Q: The target is a DUF968 domain-containing protein, with this sequence: MHLTNLAKKPPVGFKTGKPKKNKKYLDKIRQMPCCVCQRFGENQQSPTTAHHPIHERFGTEKVADEKAIPLCEGHHQGLWDQSKIAIHKEPKLWQETYGADYSYS

The starting binder is a nanobody, numbered sequentially like the target: QVQLQESGGGLVQSGGSLRLSCAASRNISDLKATGWYRQAPGNQRELVASIYSTGYTRYVDSVKGRFTISRDIAENTVYLQMNSLNPEDTAVYYCKGFRQVGVSFDSYWGKGTQVTVSS

A: Every structure and outcome here is computed by a predictive model, not measured in an assay.

Q: The first round makes the replacement Y52W in the binder's CDR2. Does it gain or lose affinity compared with the reference, the best design so far?

A: It is predicted to lose a great deal. In the starting design, Tyr52 rests against the target's Phe40, Thr97 and Tyr98 and hydrogen-bonds to Glu42. With tryptophan, the model cannot place the binder reliably. The larger double ring may not fit among those residues.

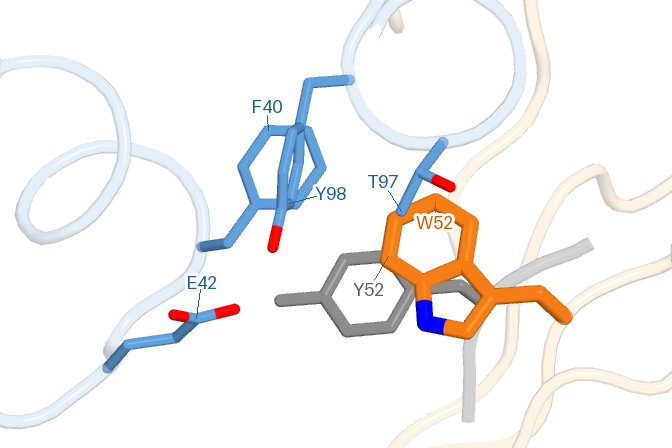
Y52W beside target Phe40, Glu42, Thr97 and Tyr98, with the old side chain gray, the new one orange and target residues blue. Dashes in these pictures mark polar contacts in a single prediction; a bond that most other predictions lack is treated as absent in the text.

Q: What does Y56R, also in CDR2, do to target engagement?

A: Engagement is predicted to be much weaker. The binder's Tyr56 lies against the target's Ile85 and hydrogen-bonds to the Ser83 backbone. Arginine gives no dependable complex, perhaps because it trades a ring suited to isoleucine for a positive charge near the target's Lys84.

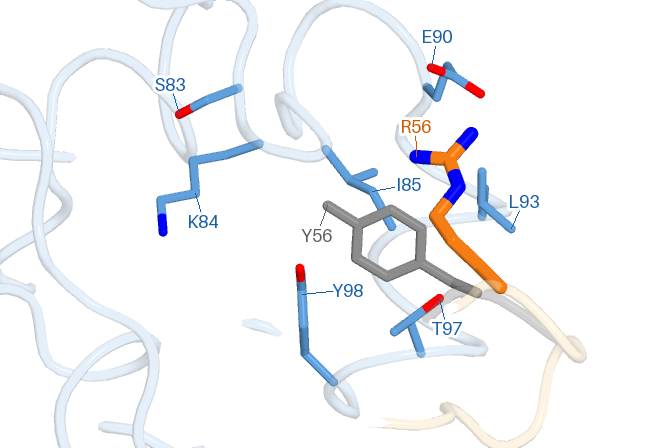
Y56R with nearby target residues, including Ser83, Lys84 and Ile85.

Q: How would Y52F change the interaction?

A: By prediction, hardly at all, so the reference stays. Phenylalanine keeps the packing on the target's Phe40, Thr97 and Tyr98 but has no hydroxyl for Glu42. Nearby, the binder's Tyr56 gains contact with Thr97 and loses its bond to Ser83. The ring at 52 appears to matter more than either hydrogen bond.

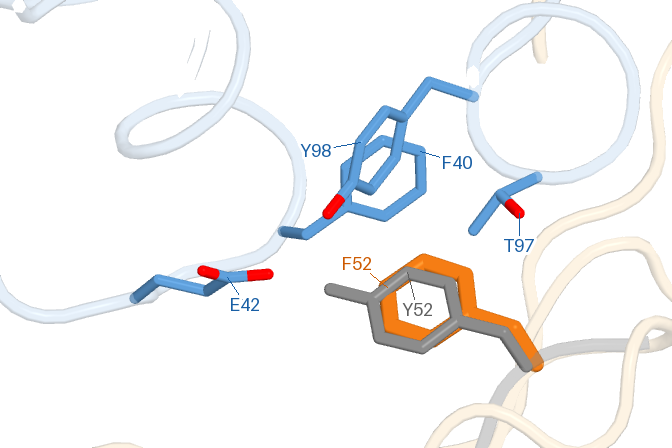
Y52F among target Phe40, Glu42, Thr97 and Tyr98.

Q: True or false: Y56W would outperform the reference in binding.

A: False, it is predicted to underperform badly. Tryptophan is aromatic, yet no reliable arrangement emerges to replace tyrosine's fit against the target's Ile85. With arginine also faring poorly, this spot seems sensitive to size and shape.

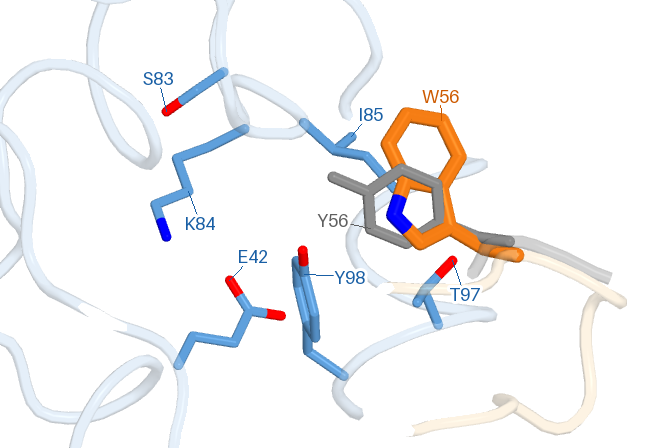
Y56W near target Ser83, Lys84, Ile85 and Thr97.

Q: Does T54I, in CDR2, gain or lose affinity?

A: It loses predicted affinity. The binder's Thr54 sits against Leu93, Glu96 and Thr97 on a target helix and hydrogen-bonds to Thr97. Isoleucine touches the same residues but cannot form that bond, which suggests that extra hydrophobic bulk does not make up for the hydroxyl.

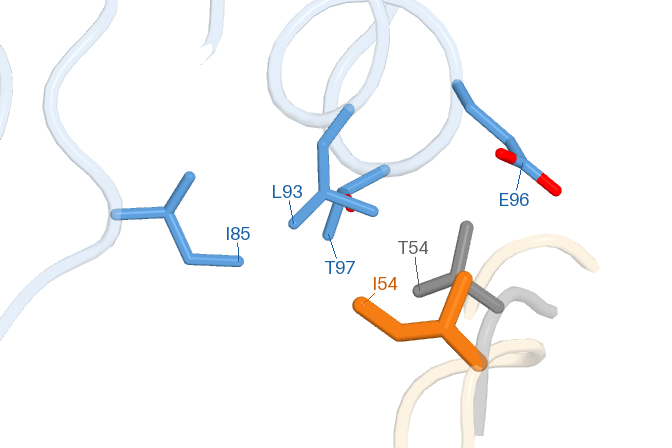
T54I against target Ile85, Leu93, Glu96 and Thr97.

Q: Moving to CDR3, what is the consequence of F105Y?

A: The model expects weaker engagement. The binder's Phe105 leans on the target's Arg39 and Phe40, while the tyrosine variant has no trustworthy placement. The added hydroxyl may be partly buried without a partner, though no contacts confirm that.

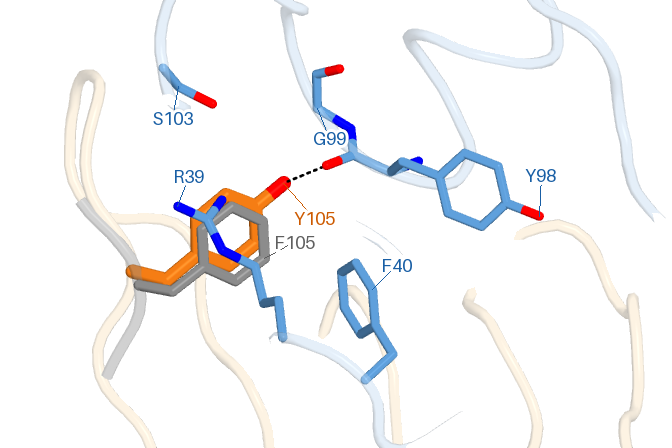
F105Y near target Arg39, Phe40, Tyr98, Gly99 and Ser103.

Q: How would K32L, in CDR1, affect the interaction?

A: It is predicted to weaken it. The binder's Lys32 donates a hydrogen bond to the backbone of the target's Glu96. Leucine's side chain has no donor, and the modelled complex becomes uncertain, plausibly because that anchor is gone.

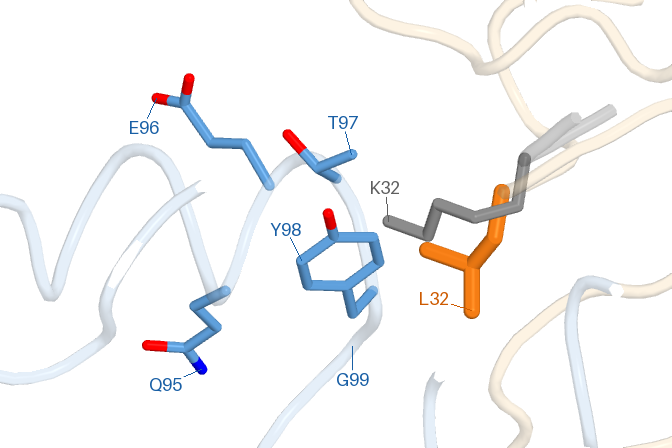
K32L beside the target stretch from Gln95 to Gly99.

Q: True or false: F105E would bind better than the reference.

A: False, its predicted binding is far poorer, and the binder finds no convincing position. Glutamate might in principle pair with the target's Arg39, but it removes the ring lying on Arg39 and Phe40. This patch seems to need broad packing more than an opposite charge.

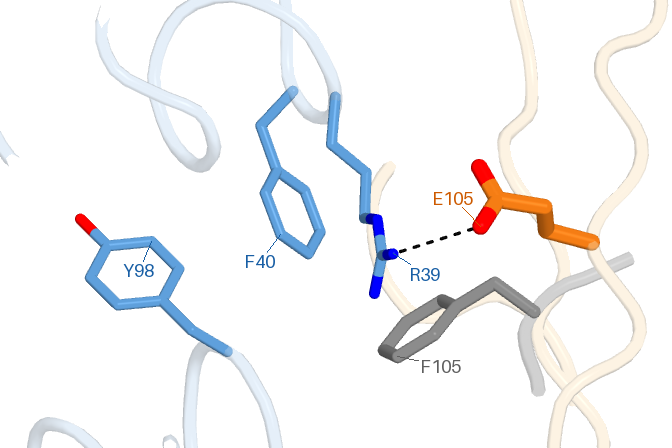
F105E with target Arg39, Phe40 and Tyr98.

Q: Does V103H, in CDR3, raise or lower affinity?

A: It lowers the computed affinity. The binder's Val103 only grazes the target's Tyr102 and Ser103, yet with the larger, more polar histidine the model is unsure how the proteins meet. Such light contacts do not explain the loss.

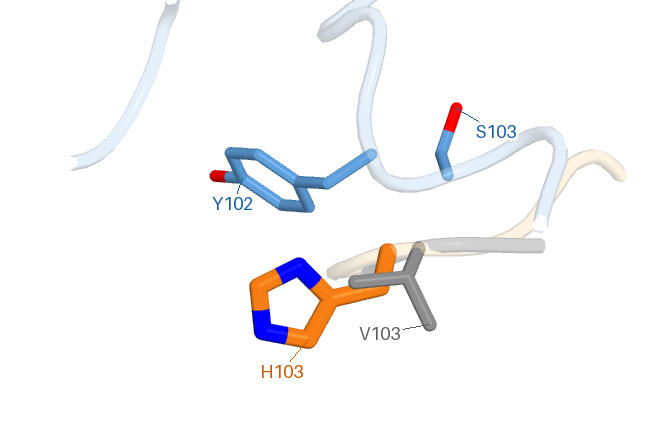
V103H next to target Tyr102 and Ser103.

Q: What should we expect from Y52M?

A: Much weaker engagement, according to the model, which settles on no credible complex. Methionine is hydrophobic, but its flexible chain probably cannot replace a flat ring against the target's Phe40, Thr97 and Tyr98.

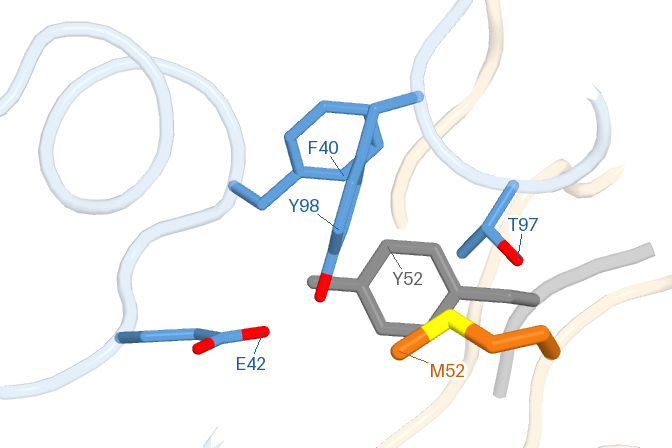
Y52M among target Phe40, Glu42, Thr97 and Tyr98.

Q: How would K32T change the interaction?

A: It would weaken it, by prediction, and the docking is uncertain. Threonine can donate a hydrogen bond but is probably too short to reach the target's Glu96 backbone. Taken with leucine, this suggests that binder position 32 needs both length and a donor.

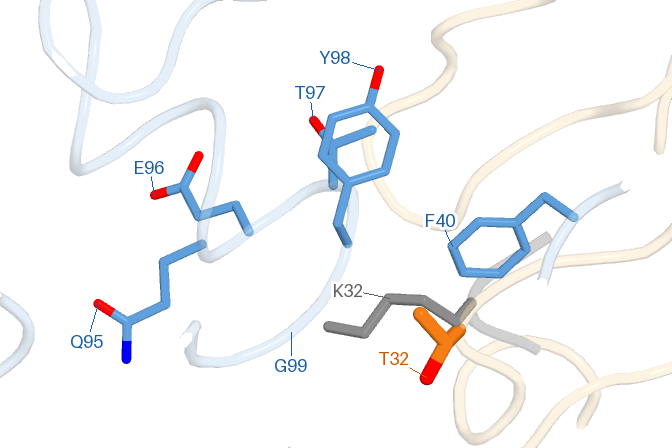
K32T near target Phe40 and the stretch from Gln95 to Gly99.

Q: True or false: Y52L would beat the reference.

A: False, it is predicted to fall far behind, with no well-defined binding position. Leucine is greasy like phenylalanine but branched and not flat, so it likely covers the target's Phe40 and Tyr98 less well.

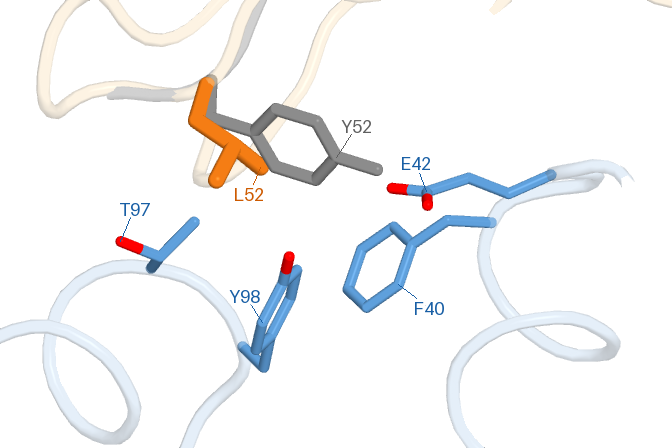
Y52L laid onto the earlier design's pose, with target Phe40, Glu42, Thr97 and Tyr98.

Q: Does Y52E gain or lose affinity?

A: Predicted affinity drops sharply, and the model offers no reliable complex. Glutamate removes the ring and would bring a negative charge close to the target's Glu42, previously tyrosine's hydrogen-bond partner. Both effects may contribute.

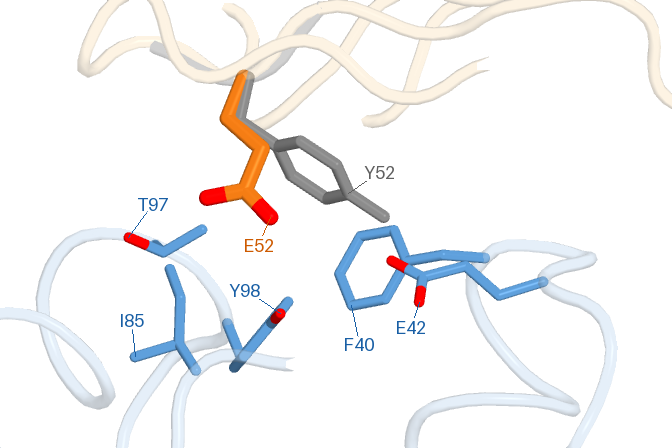
Y52E laid onto the earlier design's pose, with target Phe40, Glu42, Ile85, Thr97 and Tyr98.

Q: What is the consequence of F105W for engagement?

A: Engagement is predicted to be stronger, and this variant becomes the reference. Tryptophan keeps phenylalanine's contacts with the target's Arg39 and Phe40, extends to Tyr98, Gly99 and Tyr104, and hydrogen-bonds to Ser103. Elsewhere, the binder's Gln100 bonds to that serine and its Val103 settles against the target's Tyr102, while its Tyr56 loses the bond to Ser83.

The broader ring seems to fill space that phenylalanine leaves open. Its ring nitrogen also finds a partner, which the hydroxyl of tyrosine may not have managed.

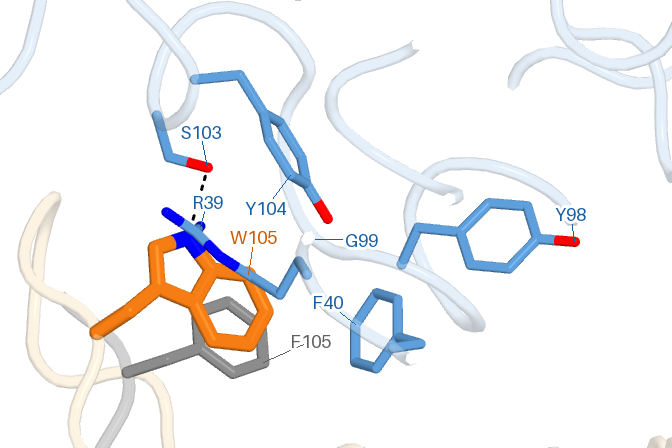
F105W with target Arg39, Phe40, Tyr98, Gly99, Ser103 and Tyr104.

Q: With Trp105 carried forward, how would Y52R change the interaction?

A: It is expected to weaken it greatly, leaving the binder's position unresolved. Arginine could in principle pair with the target's Glu42, but a long, charged chain is probably a poor substitute for the ring against Phe40 and Tyr98.

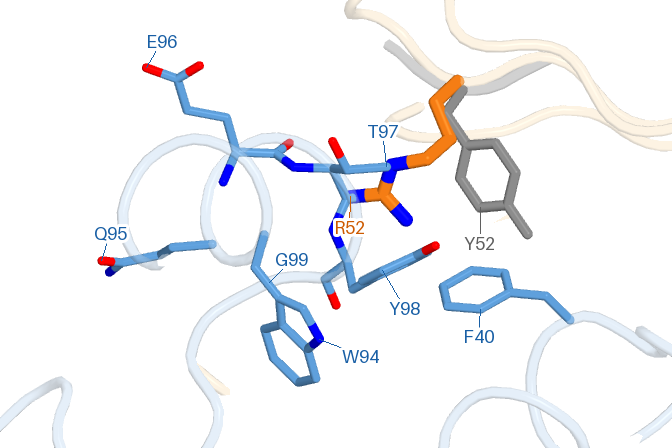
Y52R laid onto the earlier design's pose, with target Phe40 and the stretch from Trp94 to Gly99.

Q: True or false: Y52D would outperform the reference.

A: False, the prediction is far worse, without a dependable structure. Aspartate is likely too short to cover the target's Phe40, Thr97 and Tyr98, and it carries the same charge as Glu42. Only phenylalanine has matched tyrosine here, pointing to a need for a six-membered aromatic ring.

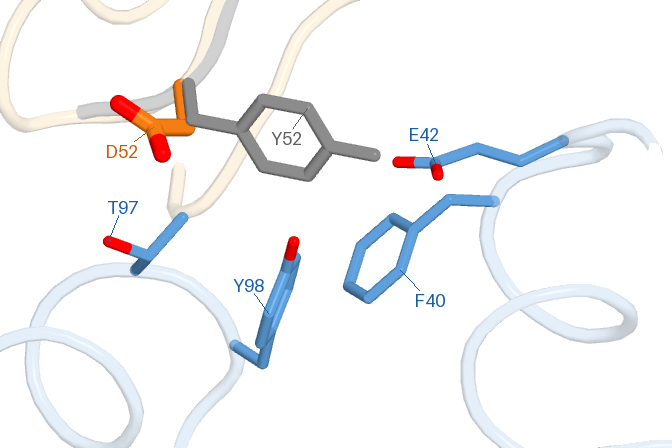
Y52D laid onto the earlier design's pose, with target Phe40, Glu42, Thr97 and Tyr98.

Q: Does R58E, in CDR2, gain or lose affinity?

A: It suffers a large predicted loss. The binder's Arg58 lies along the target's Glu42, forms a salt bridge with it and hydrogen-bonds to the Ser83 backbone, though it also sits near the like-charged Lys84. Glutamate might suit Lys84 but would face Glu42, and that repulsion may be why no convincing complex forms in the model.

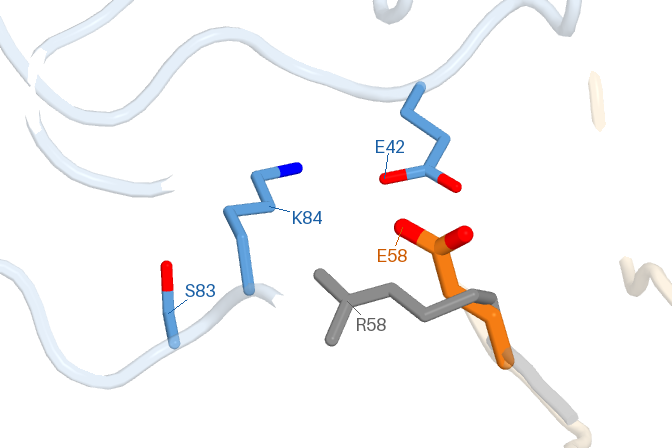
R58E laid onto the earlier design's pose, with target Glu42, Ser83 and Lys84.

Q: And what does R58Y do to engagement?

A: It is predicted to make it much stronger, and the variant becomes the reference. Tyrosine gives up the salt bridge and the Ser83 bond, but still packs on the target's Glu42 and now hydrogen-bonds to the Asn43 backbone. The binder's framework Leu47 also gains contact with Glu42. With acidic Glu42 and basic Lys84 both nearby, either charge at position 58 has an unfavorable neighbor. A neutral ring plausibly avoids that conflict while keeping the packing.

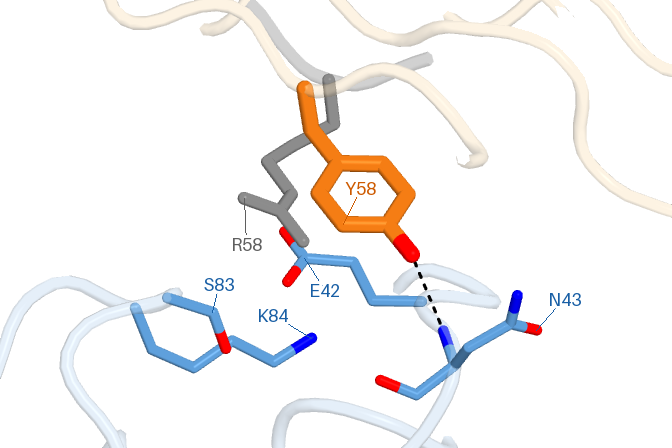
R58Y beside target Glu42, Asn43, Ser83 and Lys84.

Q: Which design is best overall?

A: The one combining F105W and R58Y, which is predicted to bind far better than the start and has a confidently modelled interface. Its sequence is: QVQLQESGGGLVQSGGSLRLSCAASRNISDLKATGWYRQAPGNQRELVASIYSTGYTYYVDSVKGRFTISRDIAENTVYLQMNSLNPEDTAVYYCKGFRQVGVSWDSYWGKGTQVTVSS

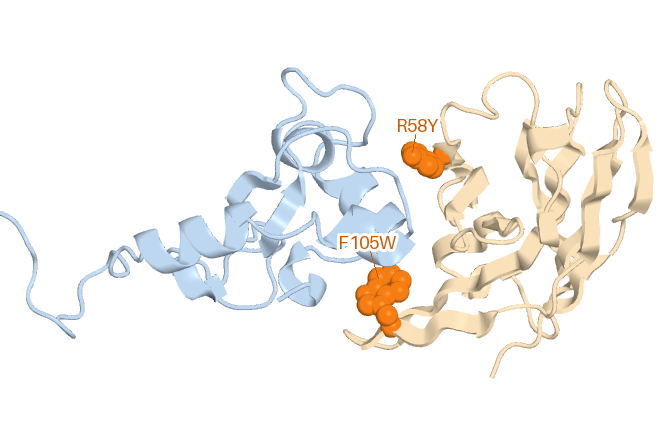
The whole final complex, with the target pale blue, the binder pale orange and the side chains that differ from the start as orange spheres.

Q: What does this target want from a binder?

A: The predictions favor aromatic packing around the target's Phe40, Glu42 and Tyr98, with each ring sized to its site. Binder position 52 suits tyrosine or phenylalanine. Position 105 does best with tryptophan, whose contacts with Arg39, Phe40 and Tyr98 persist in the final model. Position 58 favors neutral tyrosine against Glu42 and Asn43, and position 56 favors tyrosine against Ile85 and Thr97.

They also favor keeping the binder's polar anchors: Lys32 reaching the target's Glu96 backbone, and Thr54 bonding to Thr97. The binder's Ala33, Tyr37, Leu47 and Phe98 contact the target's Phe40 to Glu42 stretch, but their importance is untested.

The predictions argue against tryptophan at 52 or 56, non-aromatic side chains at 52, arginine at 56, glutamate at 58 or 105, tyrosine at 105 and histidine at 103. A possible salt bridge is a poor reason to give up a well-fitted ring on this surface.